# How a Nanobody Meets a CARD Domain-Containing Protein

## The surface under the binder

What does the binder cover? The target is a CARD domain-containing protein from the fish *Scleropages formosus*, and the chain shown may be only one domain of it. The binder is a nanobody, a single antibody domain that reaches its target mainly through three loops: CDR1, CDR2 and CDR3.

Target sequence: EILRPACLFVEDHMMEIIEKVKQVQPIADELHSEGLISDDEHSKICAPGTSELKMRKLYRSLERGGTSVKTAFYRLLIKHEADLFTDLGKQFCHLTFSQPLVAFI

Starting binder sequence: QVQLQESGGGLVQAGGSLRLSCAASGSTSNILIMGWYRQAPGKEREFVATIIINGATFYADSVKGRFTISRDNAKNTVYLQMNSLKPEDTAVYYCAVDRLDFRSRGGFAVYWGQGTQVTVSS

Computed backbone of the complex, before any changes:
């Protein structure tokens, strides 16, 4: 499926993403403003005191929201944590480049 | 919507150089990845190079060391410097962008240019 590579990236790199993402608030805010997570989910993500704990809550929202929320999160990771994305995604970027035309669309 | 305008193609002798440009206009916020692909007659379109929003670059093995992708964020323009050109590089070269777009399925949209012909004579 066209969206599966993004979902696989989010699923396969969960632990490292949880550890290393620092800009959780901007990502959660965009997911919320786009209606991809609820007010309650946004509050639960933003309440913990550390970025790691915020990301654990965010991952629970990704699991509930499925493909659409995961692929949005994937793009927001590229936007807000591009260096982490390129460090983790060297193998994924290779797979992206081997797919016709629409890499990981 | 994003419109892409490619330029810089043409005819060149083997060993020569060309520089392709692709300017993006329209809704250009949140362009996350820009890249170049090519299609030779009778073959499928193939990846050439991409550049990520942070400046990281990736190349097909067949062009590594000869081609350089770069971008000018102020102009929303991506470039492909092609050196040491070979007849095998003859193709139509296409610019592509991946843009964050929450109104589209999956949260993104991909746009393609019309292509520019590069012909490398021996």
């Amino acid at each position: 499926e066209i969206l599966r590579p993004a979902c696989l990236f989010v699923e396969d790199h969960m632990m490292e993403i949880i550890e290393k993402v620092k800009q959780v608030q901007p990502i959660a805010d965009e997911l919320h403003s786009e209606g991809l997570i609820s007010d309650d989910e946004h509050s639960k993500i933003c309440a913990p005191g550390t970025s790691e704990l915020k990301m654990r809550k965010l991952y629970r929202s990704l699991e509930r929201g499925g493909t659409s929320v995961k692929t949005a999160f994937y793009r927001l990771l590229i936007k807000h944590e591009a260096d982490l994305f390129t460090d983790l995604g060297k193998q994924f970027c290779h797979l992206t480049f081997s797919q016709p035309l629409v890499a990981f669309i | 919507q994003v419109q892409l305008q490619e330029s810089g193609g043409g005819l060149v002798q083997a060993g020569g150089s060309l520089r392709l440009s692709c300017a993006a206009s329209g809704s250009t916020s949140n362009i996350l990845i820009m890249g170049w692909y090519r299609q030779a007659p009778g073959k499928e379109r193939e990846f050439v190079a991409t550049i990520i929003i942070n400046g990281a670059t990736f190349y097909a093995d067949s062009v590594k060391g000869r081609f350089t992708i770069s971008r000018d964020n102020a102009k929303n323009t991506v470039y492909l410097q092609m050196n040491s050109l070979k007849p095998e590089d003859t193709a139509v070269y296409y610019c592509a962008v991946d843009r964050l777009d929450f109104r589209s399925r999956g949260g993104f949209a991909v746009y393609w240019g019309q292509g520019t012909q590069v012909t490398v004579s021996s």

Residues are numbered sequentially along each chain, not by an antibody scheme.

The covered surface is mixed. Target helices offer R75, K79 and D83, which are charged, beside I78, A82 and T86. Near E34 and L36 lies a greasier patch with A72 and L76, and the target's tail adds F97 and L101. In the starting design, CDR1 and CDR2 lie along the helical residues from I78 to T86, while CDR3 reaches R75 and the greasy patch.

Nothing here is measured: structures and outcomes alike are computed, with each mutation's effect inferred from how a structure prediction model scores the interface. The starting design is the first parent.

## CDR2 at D83 and T86, CDR3 at R75

Does the N54F variant lose affinity for the target? Yes, a large loss is predicted, and the parent stays. In the parent, N54 of CDR2 rests on the target's A82 and hydrogen-bonds to D83 and T86. For F54 the model finds no placement it trusts, so any new contacts can't be read. A likely reason is that phenylalanine is bulky and its side chain can't hydrogen-bond.

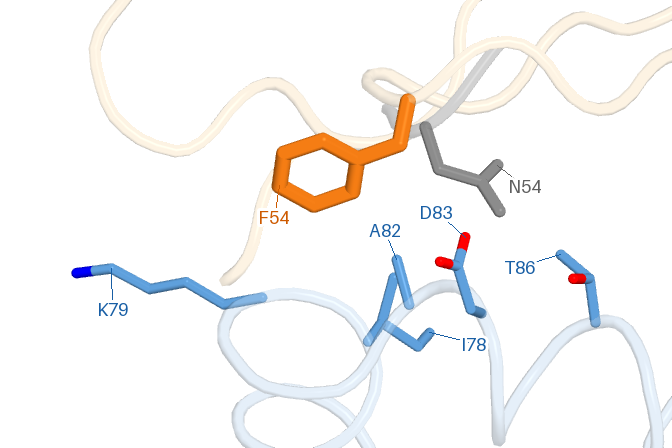
N54F laid onto the earlier design's pose, with the old side chain in gray, the new one in orange and the target's I78, K79, A82, D83 and T86 in blue. The close-ups each come from a single predicted structure, whose polar contacts are dashed; only those that persist from model to model count as bonds in the text.

Classify the effect of D98Q on interface affinity: enhancing, neutral, or detrimental? Detrimental, by a wide margin in the prediction, so the parent is unchanged. D98, in CDR3, forms a salt bridge with the target's R75. Glutamine is polar but uncharged, so it can't keep that bridge, which probably matters here. Again the model gives no trustworthy placement.

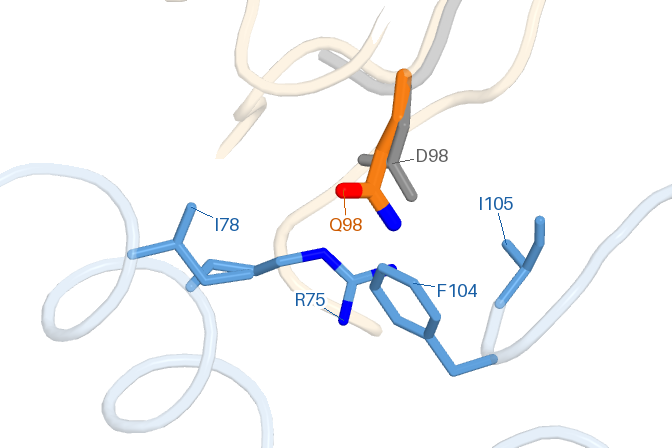
D98Q laid onto the earlier design's pose, near the target's R75, I78, F104 and I105.

Is N54R harmful or helpful to the complex with the target? Harmful, the model predicts, though less drastically than N54F, and the parent carries on. R54 only grazes A82 and D83, and the hydrogen bonds to D83 and T86 are gone. Neighboring I52 and A56 also let go of T86. Arginine's positive charge might seem welcome beside D83, but its length may not suit a spot that holds the shorter asparagine.

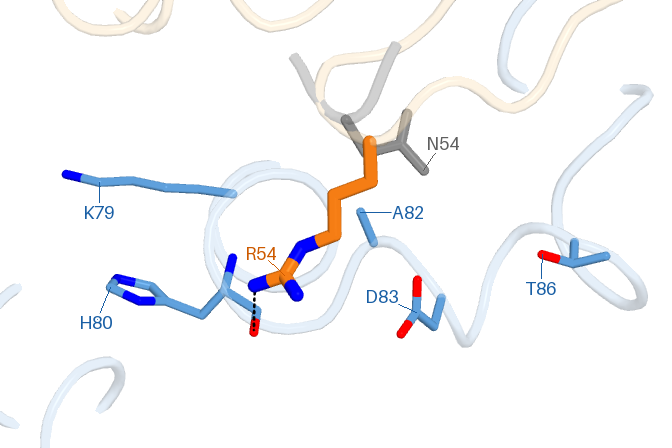
N54R, near the target's K79, H80, A82, D83 and T86.

Would F102V be a step backward for this binder? Yes, binding is predicted to worsen, and the parent stays. F102 is the CDR3 side chain that fills the greasy patch, touching E34, L36, A72 and L76 on the target. V102 keeps only E34. Valine is nonpolar too, so the loss probably comes down to size.

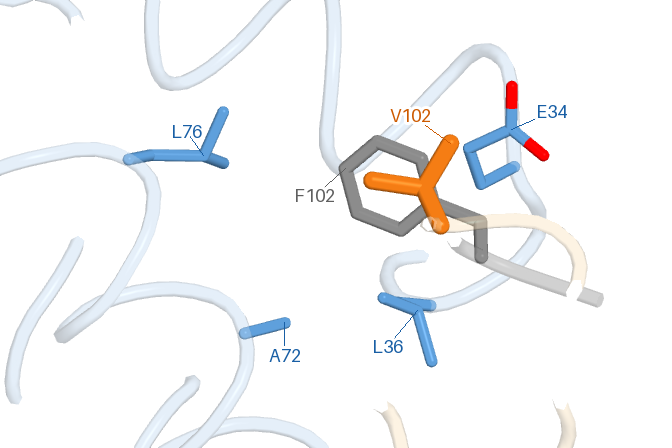
F102V, near the target's E34, L36, A72 and L76.

Does the D98V variant lose affinity for the target? Yes, heavily, according to the prediction, and the parent is kept. Valine has no charge to offer R75, so the salt bridge can't form, and no reliable placement emerges. Like D98Q, this variant suggests that a negative charge matters at position 98.

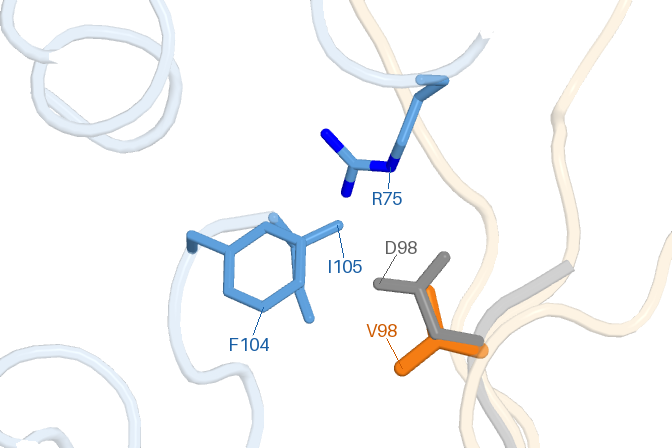
D98V laid onto the earlier design's pose, near the target's R75, F104 and I105.

## The flanks of CDR2 and the bend of CDR3

Classify the effect of I53V on interface affinity: enhancing, neutral, or detrimental? Neutral, as far as the model can tell, and the parent remains as it was. I53, in CDR2, sits at the margin of the contact, just brushing the target's I78 and A82, and V53 does the same. The two side chains are both nonpolar and close in size, which fits so small an effect.

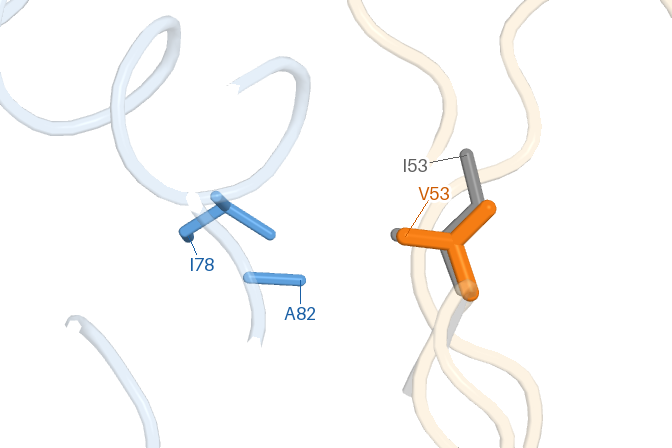
I53V, near the target's I78 and A82.

Is G106A harmful or helpful to the complex with the target? Harmful, in the prediction, so the parent holds its place. G106 lies in CDR3 and makes only slight contact with the target's L3 and T71; so does A106. The change shows elsewhere: the binder settles differently, T50 leaves F97 and A56 leaves T86. The added methyl group may be enough to disturb the fit, but the contacts at 106 itself don't explain the result.

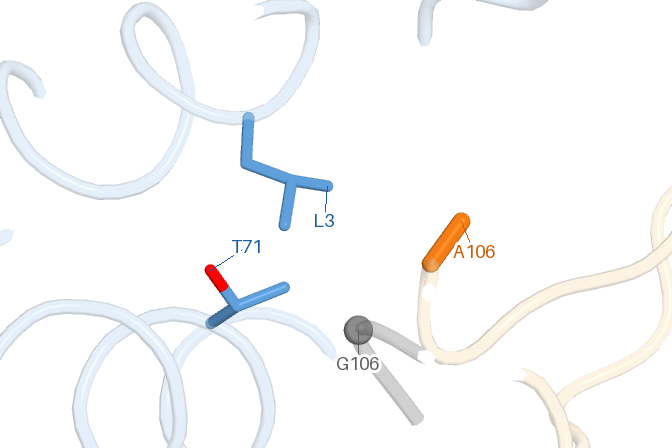
G106A, near the target's L3 and T71.

Would N54A be a step backward for this binder? Yes, a large one by the model's estimate, and the parent is retained. Alanine is small enough to fit where asparagine sat, but its side chain can't hydrogen-bond to D83 or T86. The model offers no dependable placement. Bulk can't be the complaint this time, so the missing polar group is the likelier reason.

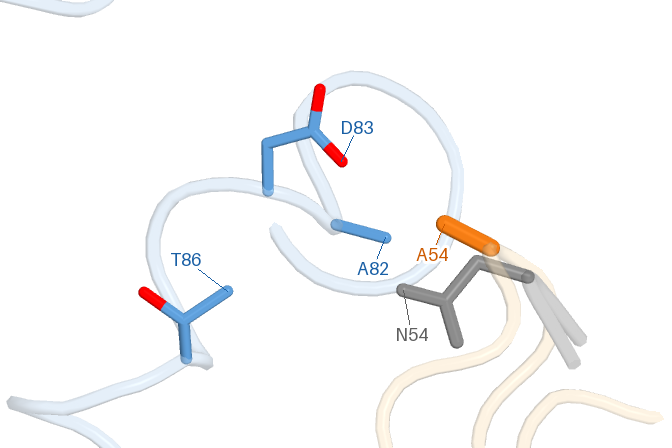
N54A, near the target's A82, D83 and T86.

Does the F58W variant lose affinity for the target? No, affinity is predicted to hold about level, and the parent is not replaced. F58 stands at the edge of CDR2 against the target's C93, and W58 keeps that contact. Nearby, I52 swaps T86 for F85. One large aromatic ring stands in for another, which may be why so little changes.

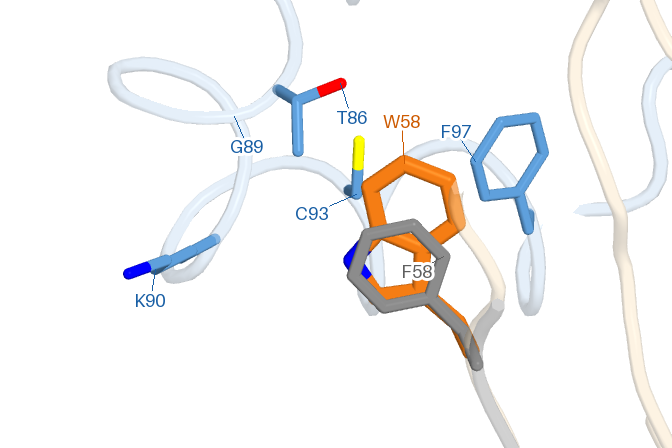
F58W, near the target's T86, G89, K90, C93 and F97.

Classify the effect of D98E on interface affinity: enhancing, neutral, or detrimental? Detrimental, the model says, though less severely than D98Q or D98V; the parent stays. E98 keeps the negative charge and even the salt bridge with R75. What goes is a contact between W112, in the framework, and L101 in the target's tail. Glutamate is longer than aspartate, and that extra length may disturb the surroundings. Charge alone, then, doesn't account for position 98.

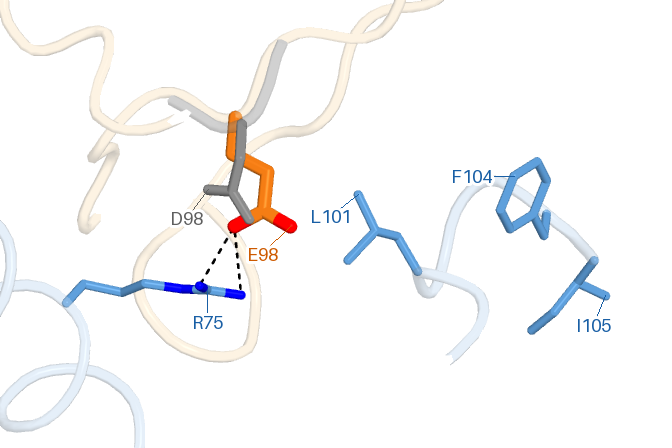
D98E, near the target's R75, L101, F104 and I105.

## From the target's tail to the S68–R75 stretch

Is T50I harmful or helpful to the complex with the target? Helpful, in the prediction, and this variant becomes the new parent. T50 sits in CDR2 against the target's F97. I50 only skims L101, so its own contacts don't explain the gain. The whole binder resettles: N54 adds a side-chain hydrogen bond to the backbone of A82, D98 reaches L101 and F108 meets F104, while F58 leaves C93 and W112 leaves L101. A nonpolar side chain may simply be more at ease near this greasy tail.

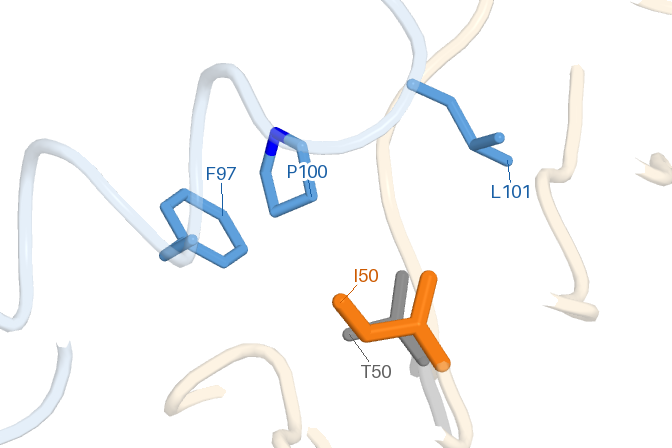
T50I, near the target's F97, P100 and L101.

Would G107H be a step backward for this binder? No, a step forward, the model predicts, and the parent now carries both I50 and H107. G107, in CDR3, has no side chain to use and merely skirts R75. H107 lies against L36, T71 and A72, its side chain hydrogen-bonds to the backbone of S68, and its own backbone hydrogen-bonds to R75. Elsewhere Y37 reaches F97 and F102 touches L36. Histidine is both aromatic and polar, which plausibly suits this mixed ground.

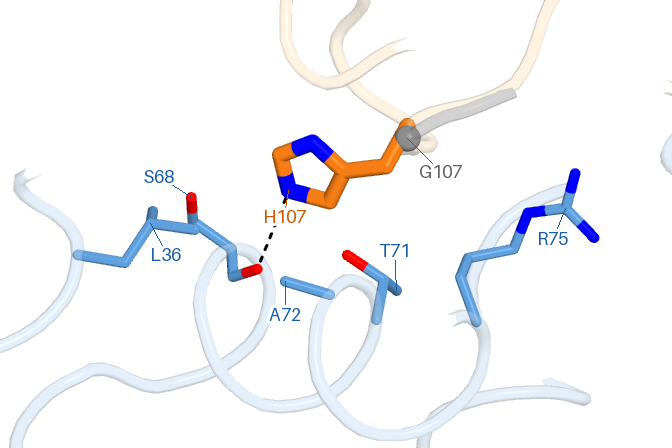
G107H, near the target's L36, S68, T71, A72 and R75.

Does the H107L variant lose affinity for the target? Yes, a large loss is predicted, and the parent keeps H107. L107 rests on S68 and T71 but gives up L36, A72 and both hydrogen bonds. Leucine can fill space, yet its side chain can't hydrogen-bond, so greasiness alone is probably not enough here.

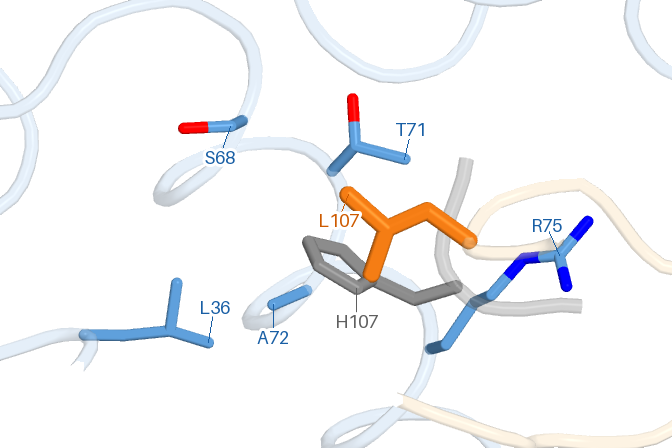
H107L, near the target's L36, S68, T71, A72 and R75.

Classify the effect of F102G on interface affinity: enhancing, neutral, or detrimental? Detrimental, and strongly so in the model's view; the parent stands. F102 now touches E34, L36 and L76, and G102 has no side chain to replace it, so it holds nothing on the target steadily. The binder shifts. I52 finds F85, I53 finds I78 and the backbone of T57 hydrogen-bonds to K90, but L32 loses I78, Y37 loses F97 and I52 loses T86. The new contacts evidently don't make up for the empty patch.

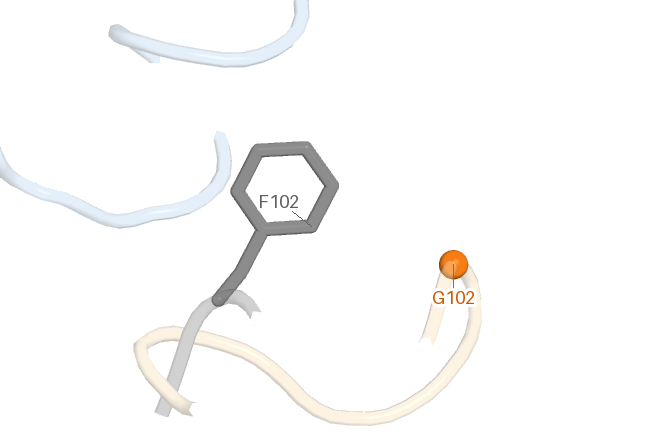
F102G, with the old binder laid onto the new pose and no target residue close enough to be drawn.

## CDR1 on the helix, and the loops beside it

Is L32A harmful or helpful to the complex with the target? Harmful, with a large predicted loss, so the parent is unchanged. L32, in CDR1, lies across R75, I78 and K79 of the target. A32 keeps no lasting contact, most likely because it is too short. The binder moves, N30 loses its hydrogen bond to K79, I52 trades T86 for I78, and F102 slips off L36. I33 gains I78 and F58 gains F85, without rescuing the prediction.

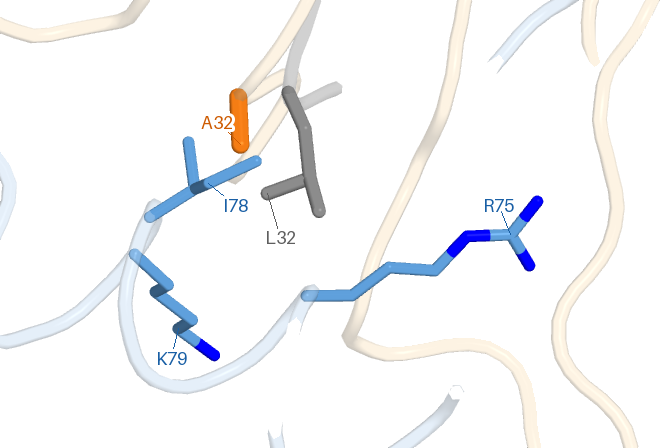
L32A, near the target's R75, I78 and K79.

Would F102Y be a step backward for this binder? Yes, binding is expected to worsen, and the parent keeps F102. Y102 gains a hydrogen bond to E30 and still touches E34 and L36, but it leaves L76, and the backbone of H107 loses its hydrogen bond to R75. Tyrosine is phenylalanine plus a hydroxyl group, and that added polarity may sit poorly in a greasy patch.

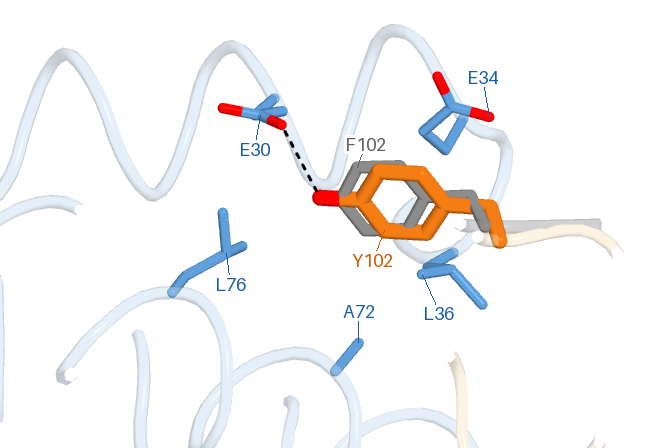
F102Y, near the target's E30, E34, L36, A72 and L76.

Does the I33F variant lose affinity for the target? Yes, affinity is lost by a wide margin in the prediction, and the parent remains. I33, in CDR1, touches V102 in the target's tail; F33 touches F97 instead. W112 regains L101, but the binder shifts and H107 leaves L36. The larger ring probably asks for room that isn't there.

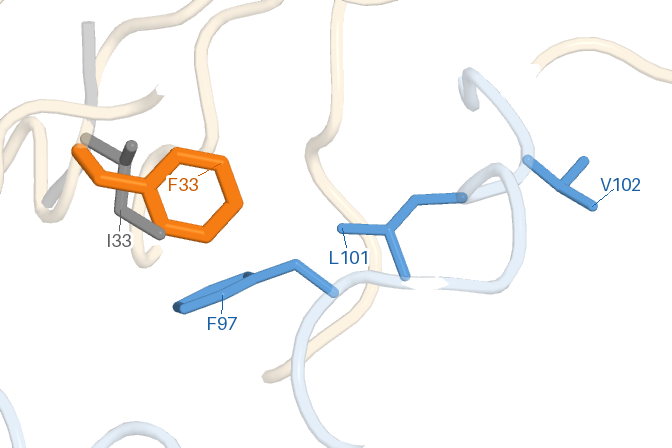
I33F, near the target's F97, L101 and V102.

Classify the effect of N54E on interface affinity: enhancing, neutral, or detrimental? Detrimental, with a large predicted drop, and the parent is retained. N54 hydrogen-bonds to D83, T86 and the backbone of A82. Glutamate is longer and negatively charged, so repulsion from D83 is a likely problem. The model reaches no placement worth trusting.

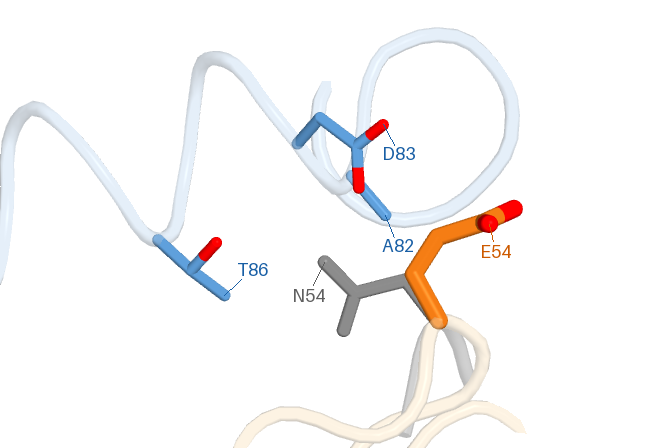
N54E laid onto the earlier design's pose, near the target's A82, D83 and T86.

## The whole interface

Which design stands at the end? The overall best is the parent carrying T50I and G107H, predicted to be far better than the starting design. In its modelled complex, I50 now rests on F97 and V102 of the target.

Final binder sequence: QVQLQESGGGLVQAGGSLRLSCAASGSTSNILIMGWYRQAPGKEREFVAIIIINGATFYADSVKGRFTISRDNAKNTVYLQMNSLKPEDTAVYYCAVDRLDFRSRGHFAVYWGQGTQVTVSS

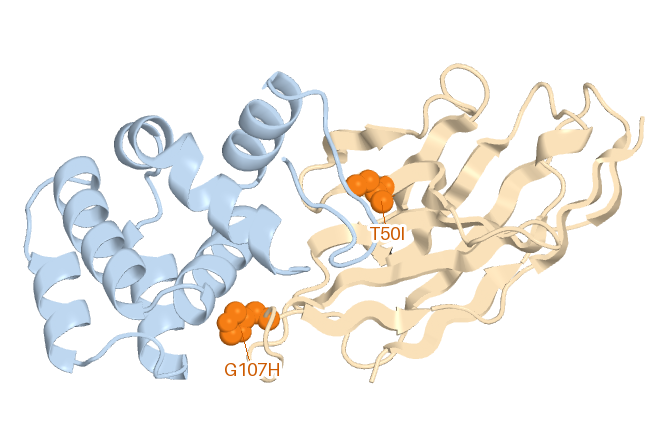
The whole final complex, with the target in pale blue, the binder in pale orange and the side chains that differ from the start as orange spheres.

## What this target wants from a binder

So what do the predictions favor? At position 54, facing A82, D83 and T86, they favor asparagine: short, uncharged and able to hydrogen-bond. Phenylalanine, arginine, alanine and glutamate all fare worse, so avoid bulk, charge and the loss of the polar group alike.

At 98, facing R75, they favor aspartate. Uncharged replacements do very badly, and the longer glutamate also falls short despite keeping the salt bridge. At 102, over E34, L36 and L76, they favor a full-sized, purely nonpolar ring; valine and glycine leave too much empty, and tyrosine's hydroxyl doesn't pay its way.

At 107, histidine does better than glycine or leucine, which points to a side chain that both fills space and hydrogen-bonds near S68. In CDR1, leucine at 32 covers R75, I78 and K79 where alanine can't, and isoleucine at 33 is preferred to the bulkier phenylalanine.

At 50, near the tail, isoleucine is favored over threonine, though the binder shifts with that mutation and the reason stays uncertain. Positions 53 and 58 tolerate the close relatives tried, valine and tryptophan. Glycine at 106 is best left alone, even though its own contacts don't say why.